Interviewer: The surface this nanobody covers is a patch of helices and loops on a thioesterase II family protein from Paenibacillus, with hydrophobic side chains among polar and charged ones.

The target sequence is: MINTKLFCIPYAGASATIFNKWKRMNKDIGIVPIELKGRGSRMREPLYKTLKEAVDDVYLRIIDQIDAHSEYSLFGHSMGGLIVFELVHRIINEKIKMPQKIFISGCTCPRERENKQVHLLPKELFFNKIFELGGTDALVFENDELTDLFGPILRADYKITEEYVANNHRKIKSDLFILYGDSDMGSKGEKLINWKNETSGHCDFQKFEGGHFFIIDQEAEVLNYINSILVASNSIK

The starting nanobody is: QVQLQESGGGLVQAGGSLRLSCAASGSILENAIVGWYRQAPGKQREFVAISEGDYAKFAGSVKGRFTISRDNAKNTVYLQMNSLEPEDTAVYYCNVFDKNKLYWGQGTQVTVSA

This is the structural model for those sequences.
């Protein structure tokens, strides 16, 4: 029996299909991947112009699936983590049932974000910066047709994350579960540790081997960790 | 681990038609970015078509003659090739972009006789 739903928000440039294996591998949690505008099944919808638009859209995607009689949790990686953070504050402001657990993965603490303008770079330089994050073969960026298709998506997603300015939010009362890669420069020092300042509840940090895309490289371990938090009575860990 | 297998190639007379299939394991092709490329003997691999969801784009040399469709139940993408010309003779490859990686099939030979 499925005991909880987990709404999953992908990283910049990605389709919800990155979570398809999670659905297949996990019978104890109702994995609900959230497709963002301008990609995948929503390819013909306009891309977001601001992070707030993304948060509002995700809110509309999940609100009718929240009910008083069941639990739900949120997961987001990178841009998706930032969306989850702001979504929680939207939920608080709308006085909607709070998520049971909040998972934020590969995401610099909002107040520690650097002022970057990668989204303004010319095509070649832009893709070089994306390549430096790891996890992508260099030859992918030499495929003009592929980059013409996904490049605008990726650039728009970078724009909204880079133009985002942390709001003066009160602390969340729920527990936060912060996942990070041990080689991810966006999760070093205060960029990581200051997540604890965003909640008056528990803030747990879980390290994984790898860089920014540890969610791909350590997929089974990430899912096992999430299960250990959400499936308390049936989890060994 | 993504594996792609093309099929449907063969010998056909000019003006004829073939339908190529790209079947996948380890990746879900529904709504994925899937491309078709071809390589004639002695030439570089060249673009034929690319799709995502219901969007598709074709090389100028095949526009109007080639179309893409999907069978999500079979996890398969099709390239329908009509009004074939000898210049369409090549090994045809599909690829998929999945989780920041680009995966290629092994190719299927299409030969168009005059």
């Amino acid at each position: 029996m499925i005991n909880t739903k987990l709404f999953c928000i992908p990283y910049a440039g990605a389709s919800a299909t990155i979570f398809n294996k999670w659905k297949r591998m996990n019978k104890d949690i109702g994995i609900v991947p959230i497709e963002l505008k301008g990609r995948g099944s929503r390819m013909r919808e306009p891309l977001y112009k601001t992070l707030k638009e993304a948060v509002d859209d995700v809110y509309l995607r999940i609100i009718d699936q929240i009910d008083a009689h069941s639990e739900y949790s949120l997961f987001g990686h990178s841009m998706g983590g930032l969306i989850v953070f702001e979504l929680v504050h939207r939920i608080i402001n709308e006085k909607i049932k709070m998520p049971q657990k909040i998972f934020i993965s590969g995401c610099t603490c909002p107040r520690e974000r650097e002022n970057k303008q990668v989204h303004l770079l010319p095509k070649e330089l832009f893709f070089n910066k994306i390549f430096e994050l790891g996890g992508t073969d260099a030859l992918v960026f030499e495929n003009d047709e592929l980059t013409d298709l996904f490049g605008p998506i990726l650039r728009a997603d970078y724009k909204i994350t880079e133009e985002y300015v942390a709001n003066n939010h009160r602390k969340i009362k729920s527990d936060l579960f912060i996942l990070y890669g041990d080689s991810d420069m966006g999760s070093k020092g205060e960029k990581l540790i200051n997540w604890k300042n965003e909640t008056s509840g528990h803030c747990d940090f879980q390290k994984f081997e790898g860089g920014h895309f540890f969610i791909i490289d350590q997929e089974a371990e990430v899912l096992n960790y999430i299960n250990s938090i959400l499936v308390a009575s049936n989890s060994i860990k | 681990q993504v594996q792609l297998q093309e099929s449907g190639g063969g010998l056909v007379q000019a003006g004829g038609s073939l339908r190529l299939s790209c079947a996948a394991s380890g990746s879900i092709l529904e709504n994925a970015i899937v491309g078709w490329y071809r390589q004639a003997p002695g030439k570089q691999r060249e673009f034929v078509a690319i799709s995502e969801g219901d969007y598709a784009k074709f090389a100028g040399s095949v526009k109007g003659r080639f179309t893409i469709s999907r069978d999500n139940a079979k996890n398969t993408v099709y390239l329908q090739m009509n009004s074939l010309e000898p210049e369409d003779t090549a090994v045809y490859y599909c690829n998929v972009f999945d989780k920041n990686k680009l995966y290629w099939g092994q190719g299927t030979q299409v030969t168009v006789s005059a």

How should we read the comparisons?

Designer: The structures, and every verdict on whether binding gains, loses or holds steady, come from computation rather than measurement. Each nanobody mutant is compared with the parent sequence, the best design up to that point. Numbering runs sequentially along each chain, without an antibody scheme.

Interviewer: What does p.Tyr55Trp/p.Phe97Met do?

Designer: It ranks far worse. In the parent sequence, Tyr55 in CDR2 lies against target Met43 and Leu149, and Phe97 in CDR3 meets target Val140, Leu146 and Phe150. The mutant cannot be placed reliably on the target. A bulkier ring at 55 or a lost ring at 97 could spoil that hydrophobic fit.

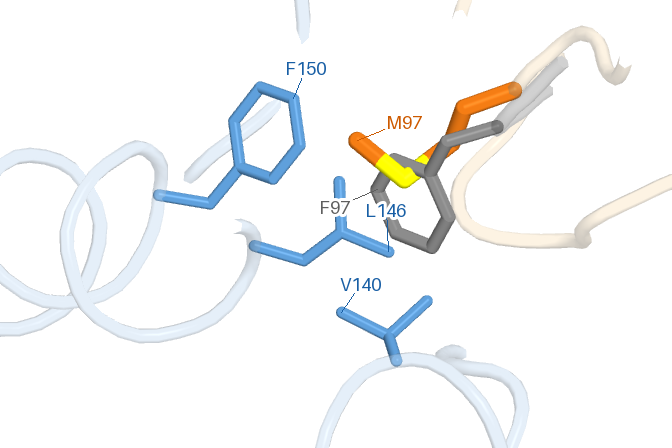
Close-up of p.Phe97Met with target Val140, Leu146 and Phe150, showing the old side chain in gray, the new in orange and target residues in blue. Throughout, dashed lines are the polar contacts of just the one model drawn; the description keeps to bonds found in a majority of the models.

Interviewer: And p.Phe97Met/p.Asn100Trp?

Designer: Predicted binding is much weaker, again without a dependable pose. Asn100 in CDR3 hydrogen-bonds to target Tyr11 and touches target Thr136, where tryptophan may be too large. Both mutants so far share Met97, which casts suspicion on it without isolating it.

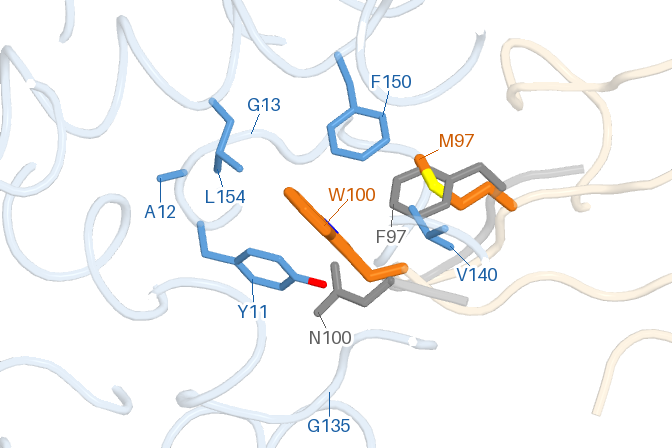
The mutations p.Phe97Met/p.Asn100Trp near target Tyr11, Gly135, Val140 and Phe150.

Interviewer: What about p.Glu52Tyr/p.Lys99Ala?

Designer: That is computed to be favorable and becomes the parent sequence. Glu52 in CDR2 contacts target Gly40 and Met43, hydrogen-bonding to the glycine's backbone. Tyrosine keeps all this and also reaches target Arg39, Leu149 and Ile153, so its ring plausibly bridges loop and helix. In CDR3, Ala99 still touches target Ile216 but gives up lysine's contact with target Ile18 and salt bridge to target Glu219. The two contributions cannot be separated.

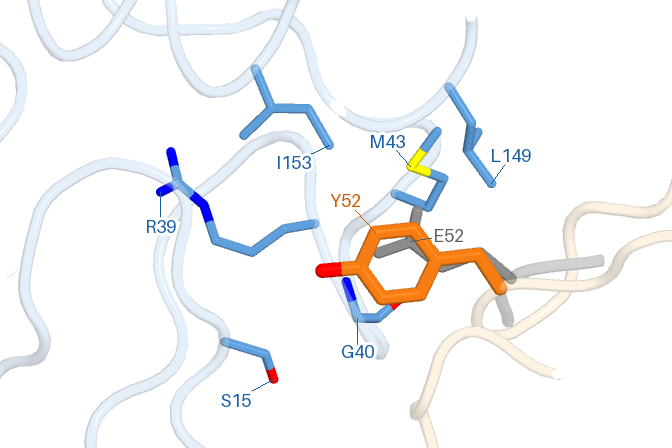
The mutation p.Glu52Tyr among target Arg39, Gly40, Met43, Leu149 and Ile153.

Interviewer: How does p.Ala99Phe/p.Asn100Asp fare?

Designer: It ranks worse, and the nanobody shifts. Position 99 leaves target Ile216 for a site including target Ser15, Phe150 and Ile153. Position 100 trades target Tyr11, Thr136 and a backbone hydrogen bond with Asp137 for target Ile18, while binder Tyr52 loses packing against target Arg39 and Gly40. Accommodating the new ring may cost more than it returns.

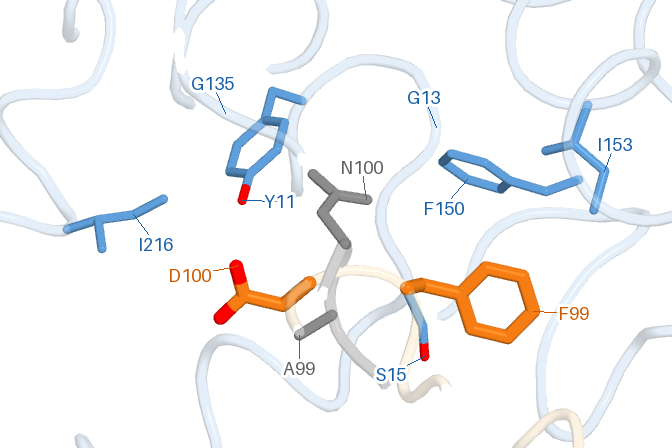
The mutations p.Ala99Phe/p.Asn100Asp, with the old binder overlaid on the new pose, near target Tyr11, Ser15, Phe150 and Ile216.

Interviewer: And p.Ser27Glu/p.Ile33Asn/p.Phe58Tyr?

Designer: This is predicted to improve binding, and all three mutations are carried forward. In CDR1, Ile33 rests on target Leu146 and Leu149, whereas Asn33 meets target Phe150. Binder position 27, previously without a steady contact, now grazes target Lys21, and neither ring at 58 in CDR2 has a lasting partner. Binder Tyr52 also gains target Phe150, and binder Asp98 a hydrogen bond to target Thr17, so the benefit may come from neighbors settling differently.

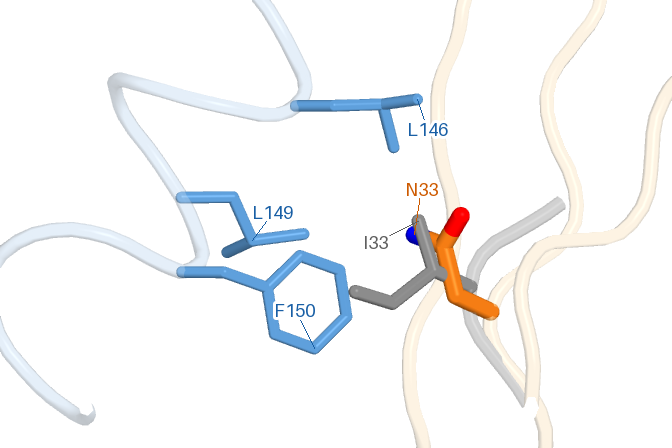
The mutation p.Ile33Asn beside target Leu146, Leu149 and Phe150.

Interviewer: What happens with p.Asp98Asn/p.Leu102Lys in CDR3?

Designer: It is far less likely to bind, by the model, and no convincing pose emerges. Binder Leu102 ordinarily nestles against target Leu139, Val140 and Leu146, probably a poor home for a charge. Asparagine at 98 might also alter the hydrogen bond to target Thr17.

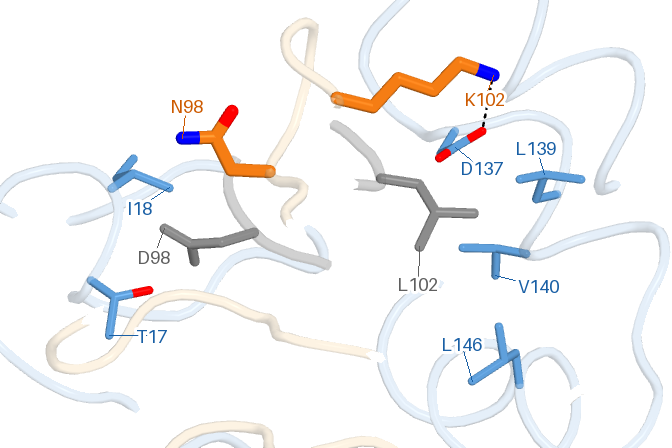
The mutations p.Asp98Asn/p.Leu102Lys with target Thr17, Asp137, Leu139, Val140 and Leu146.

Interviewer: And with p.Glu30Thr/p.Asn31Asp/p.Asp98Glu?

Designer: The combination is computed to be strongly unfavorable. In CDR1, position 30 goes from glancing contacts to a backbone hydrogen bond with target Asn20, but position 31 loses target Ser41. Binder Glu98 only brushes target Thr17 and Ile18, without aspartate's hydrogen bond. Its charge is unchanged, which suggests that length matters there.

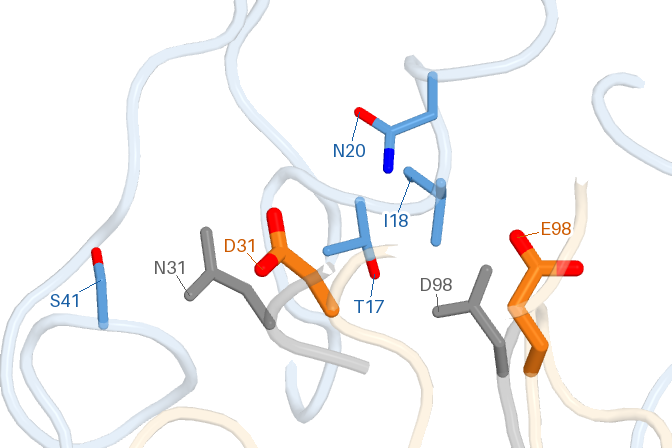
The mutations p.Asn31Asp/p.Asp98Glu with target Thr17, Ile18, Asn20 and Ser41.

Interviewer: What of p.Asn33Phe/p.Tyr52Arg?

Designer: It ranks far worse, with no trustworthy placement. Both original side chains touch target Phe150. Phenylalanine may crowd that shared space, and arginine would bring a positive charge near target Arg39 and its hydrophobic neighbors.

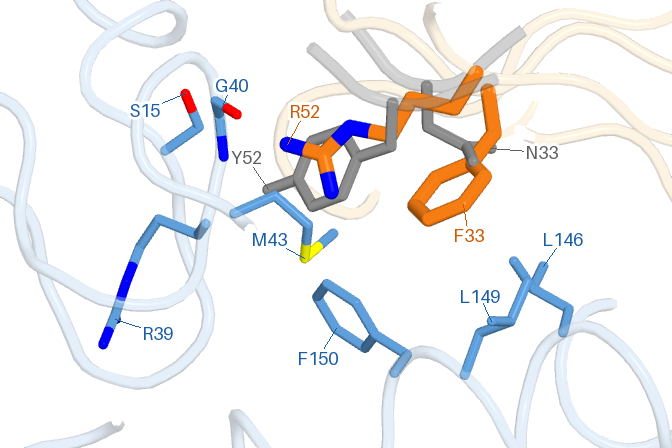
The mutations p.Asn33Phe/p.Tyr52Arg near target Arg39, Met43, Leu149 and Phe150.

Interviewer: How about p.Asn33Leu/p.Tyr55His?

Designer: It is predicted to impair binding severely. The pose is too uncertain to show new contacts. Histidine, smaller and more polar, may cover target Met43 and Leu149 less well than tyrosine, and leucine may not fit where asparagine meets target Phe150.

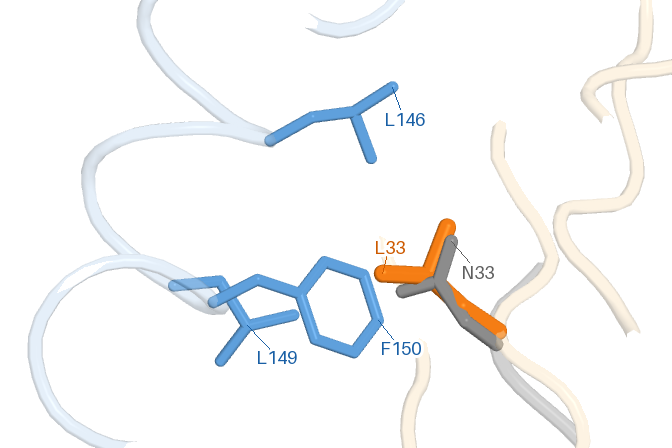
The mutation p.Asn33Leu beside target Leu146, Leu149 and Phe150.

Interviewer: What does p.Phe97Leu/p.Asn100His/p.Leu102Asn give?

Designer: Much weaker predicted binding, and no reliable complex. In the parent sequence, Phe97 and Leu102 share target Val140 and Leu146, while binder Asn100 hydrogen-bonds to target Tyr11 and Thr136. The mutations probably thin the hydrophobic cover and disturb those bonds together.

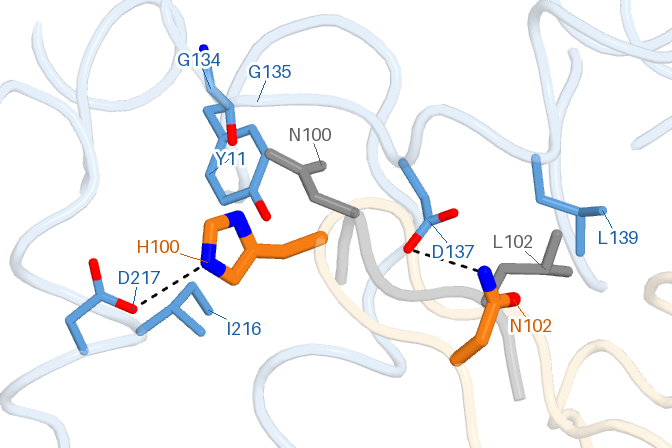
The mutations p.Asn100His/p.Leu102Asn near target Tyr11, Gly135, Asp137 and Leu139.

Interviewer: And p.Gly26Asp/p.Asn33Val/p.Asn100Ile?

Designer: That mutant ranks far worse. Binder Val33 adds target Leu146 and Leu149, while position 26 in CDR1 loses a faint touch on target Lys21. Binder Ile100 keeps the backbone bond to target Asp137 and meets target Ile216, but the hydrogen bonds to target Tyr11 and Thr136 disappear. Extra hydrophobic contact apparently does not make up for the polar losses.

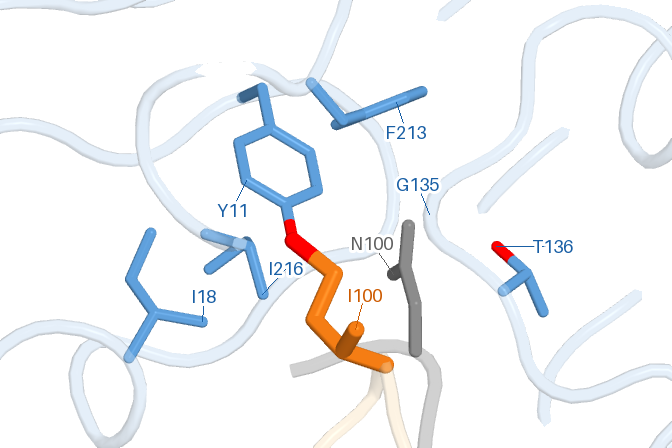
The mutation p.Asn100Ile among target Tyr11, Thr136, Phe213 and Ile216.

Interviewer: What about p.Ile28Asp/p.Asn33Pro, both in CDR1?

Designer: The pair is computed to be highly unfavorable. Position 28 exchanges packing against target Asn20 and Arg24 for a salt bridge with that arginine, and proline still touches target Phe150. Elsewhere, binder Asp98 loses target Thr17, and binder Lys57 its salt bridge to target Glu145. Proline's constrained backbone might unsettle the neighboring loops.

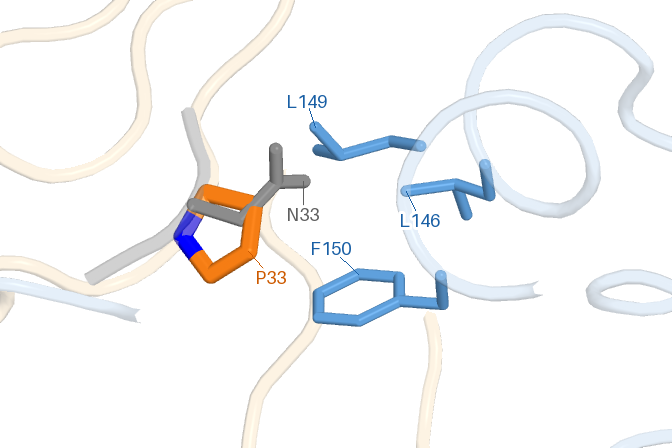
The mutation p.Asn33Pro beside target Leu146, Leu149 and Phe150.

Interviewer: And p.Ile50Gln/p.Tyr52Ser, in CDR2?

Designer: By the model, it is much less likely to bind. Glutamine touches target Leu149 as isoleucine does. Serine retains target Met43 and the bond to the target's Gly40 backbone, but no longer reaches target Ser15, Arg39, Leu149 or Phe150. That suggests the ring's breadth matters beyond the hydrogen bond.

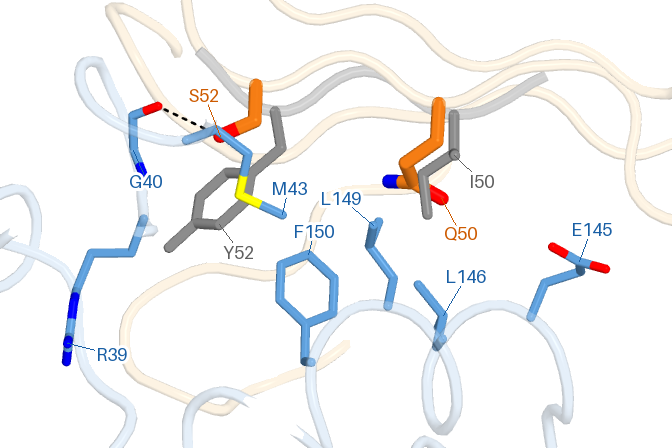
The mutations p.Ile50Gln/p.Tyr52Ser with target Gly40, Met43, Leu149 and Phe150.

Interviewer: How does p.Tyr52Glu/p.Asp98Glu compare?

Designer: Predicted binding is far weaker. Binder Glu52 holds target Gly40, Met43 and Phe150 but loses target Ser15, Arg39 and Leu149. Binder Glu98 touches target Thr17, once more without the hydrogen bond. Either loss could contribute.

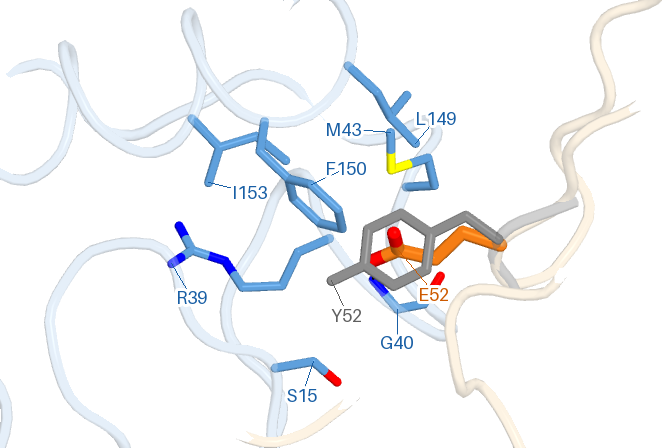
The mutation p.Tyr52Glu among target Ser15, Arg39, Gly40, Met43 and Phe150.

Interviewer: What about p.Asn31Gln/p.Tyr55Val/p.Phe97Trp?

Designer: It is predicted to impair binding greatly, leaving no credible pose to inspect. Tryptophan may overfill phenylalanine's site on target Val140, Leu146 and Phe150, valine may fall short of target Met43 and Leu149, and glutamine may be too long beside target Ser41.

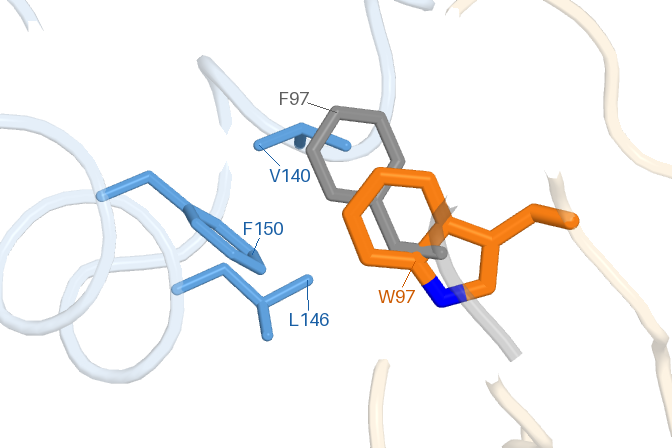
The mutation p.Phe97Trp with target Val140, Leu146 and Phe150.

Interviewer: Which design comes out best overall?

Designer: The one carrying p.Ser27Glu/p.Ile33Asn/p.Glu52Tyr/p.Phe58Tyr/p.Lys99Ala. It ranks far better than the start, and its interface is predicted with confidence.

Its sequence is: QVQLQESGGGLVQAGGSLRLSCAASGEILENANVGWYRQAPGKQREFVAISYGDYAKYAGSVKGRFTISRDNAKNTVYLQMNSLEPEDTAVYYCNVFDANKLYWGQGTQVTVSA

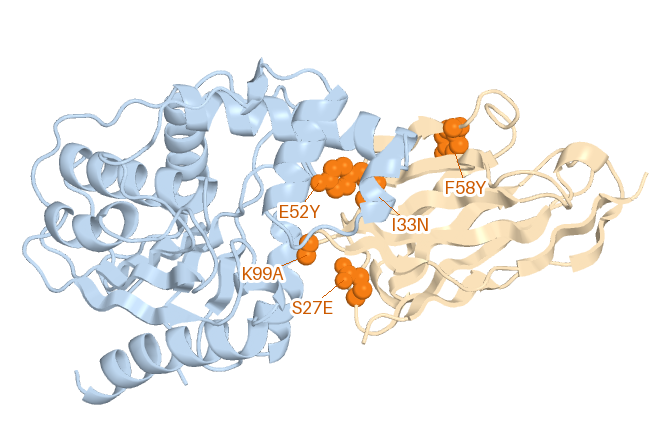
The whole final complex, with the target pale blue, the binder pale orange and side chains that differ from the start as orange spheres.

Interviewer: So what does this target want from a binder?

Designer: The predictions favor aromatic and aliphatic cover for its hydrophobic patch. Binder Tyr52 spans from target Gly40 to Phe150, binder Tyr55 covers target Met43 and Leu149, and binder Phe97 and Leu102 cover target Val140 and Leu146. Around these, they favor short polar side chains on the binder: Asn33 beside target Phe150, Asp98 bonding to target Thr17, and Asn100 bonding to target Tyr11 and Thr136. Alanine suffices at 99.

They argue against charged or small residues at 52, resized side chains at 55 and 97, polar residues at 102, a longer acid at 98, a ring at 99, and replacing asparagine at 33 or 100. Every mutant combines mutations, so each of these preferences is an inference.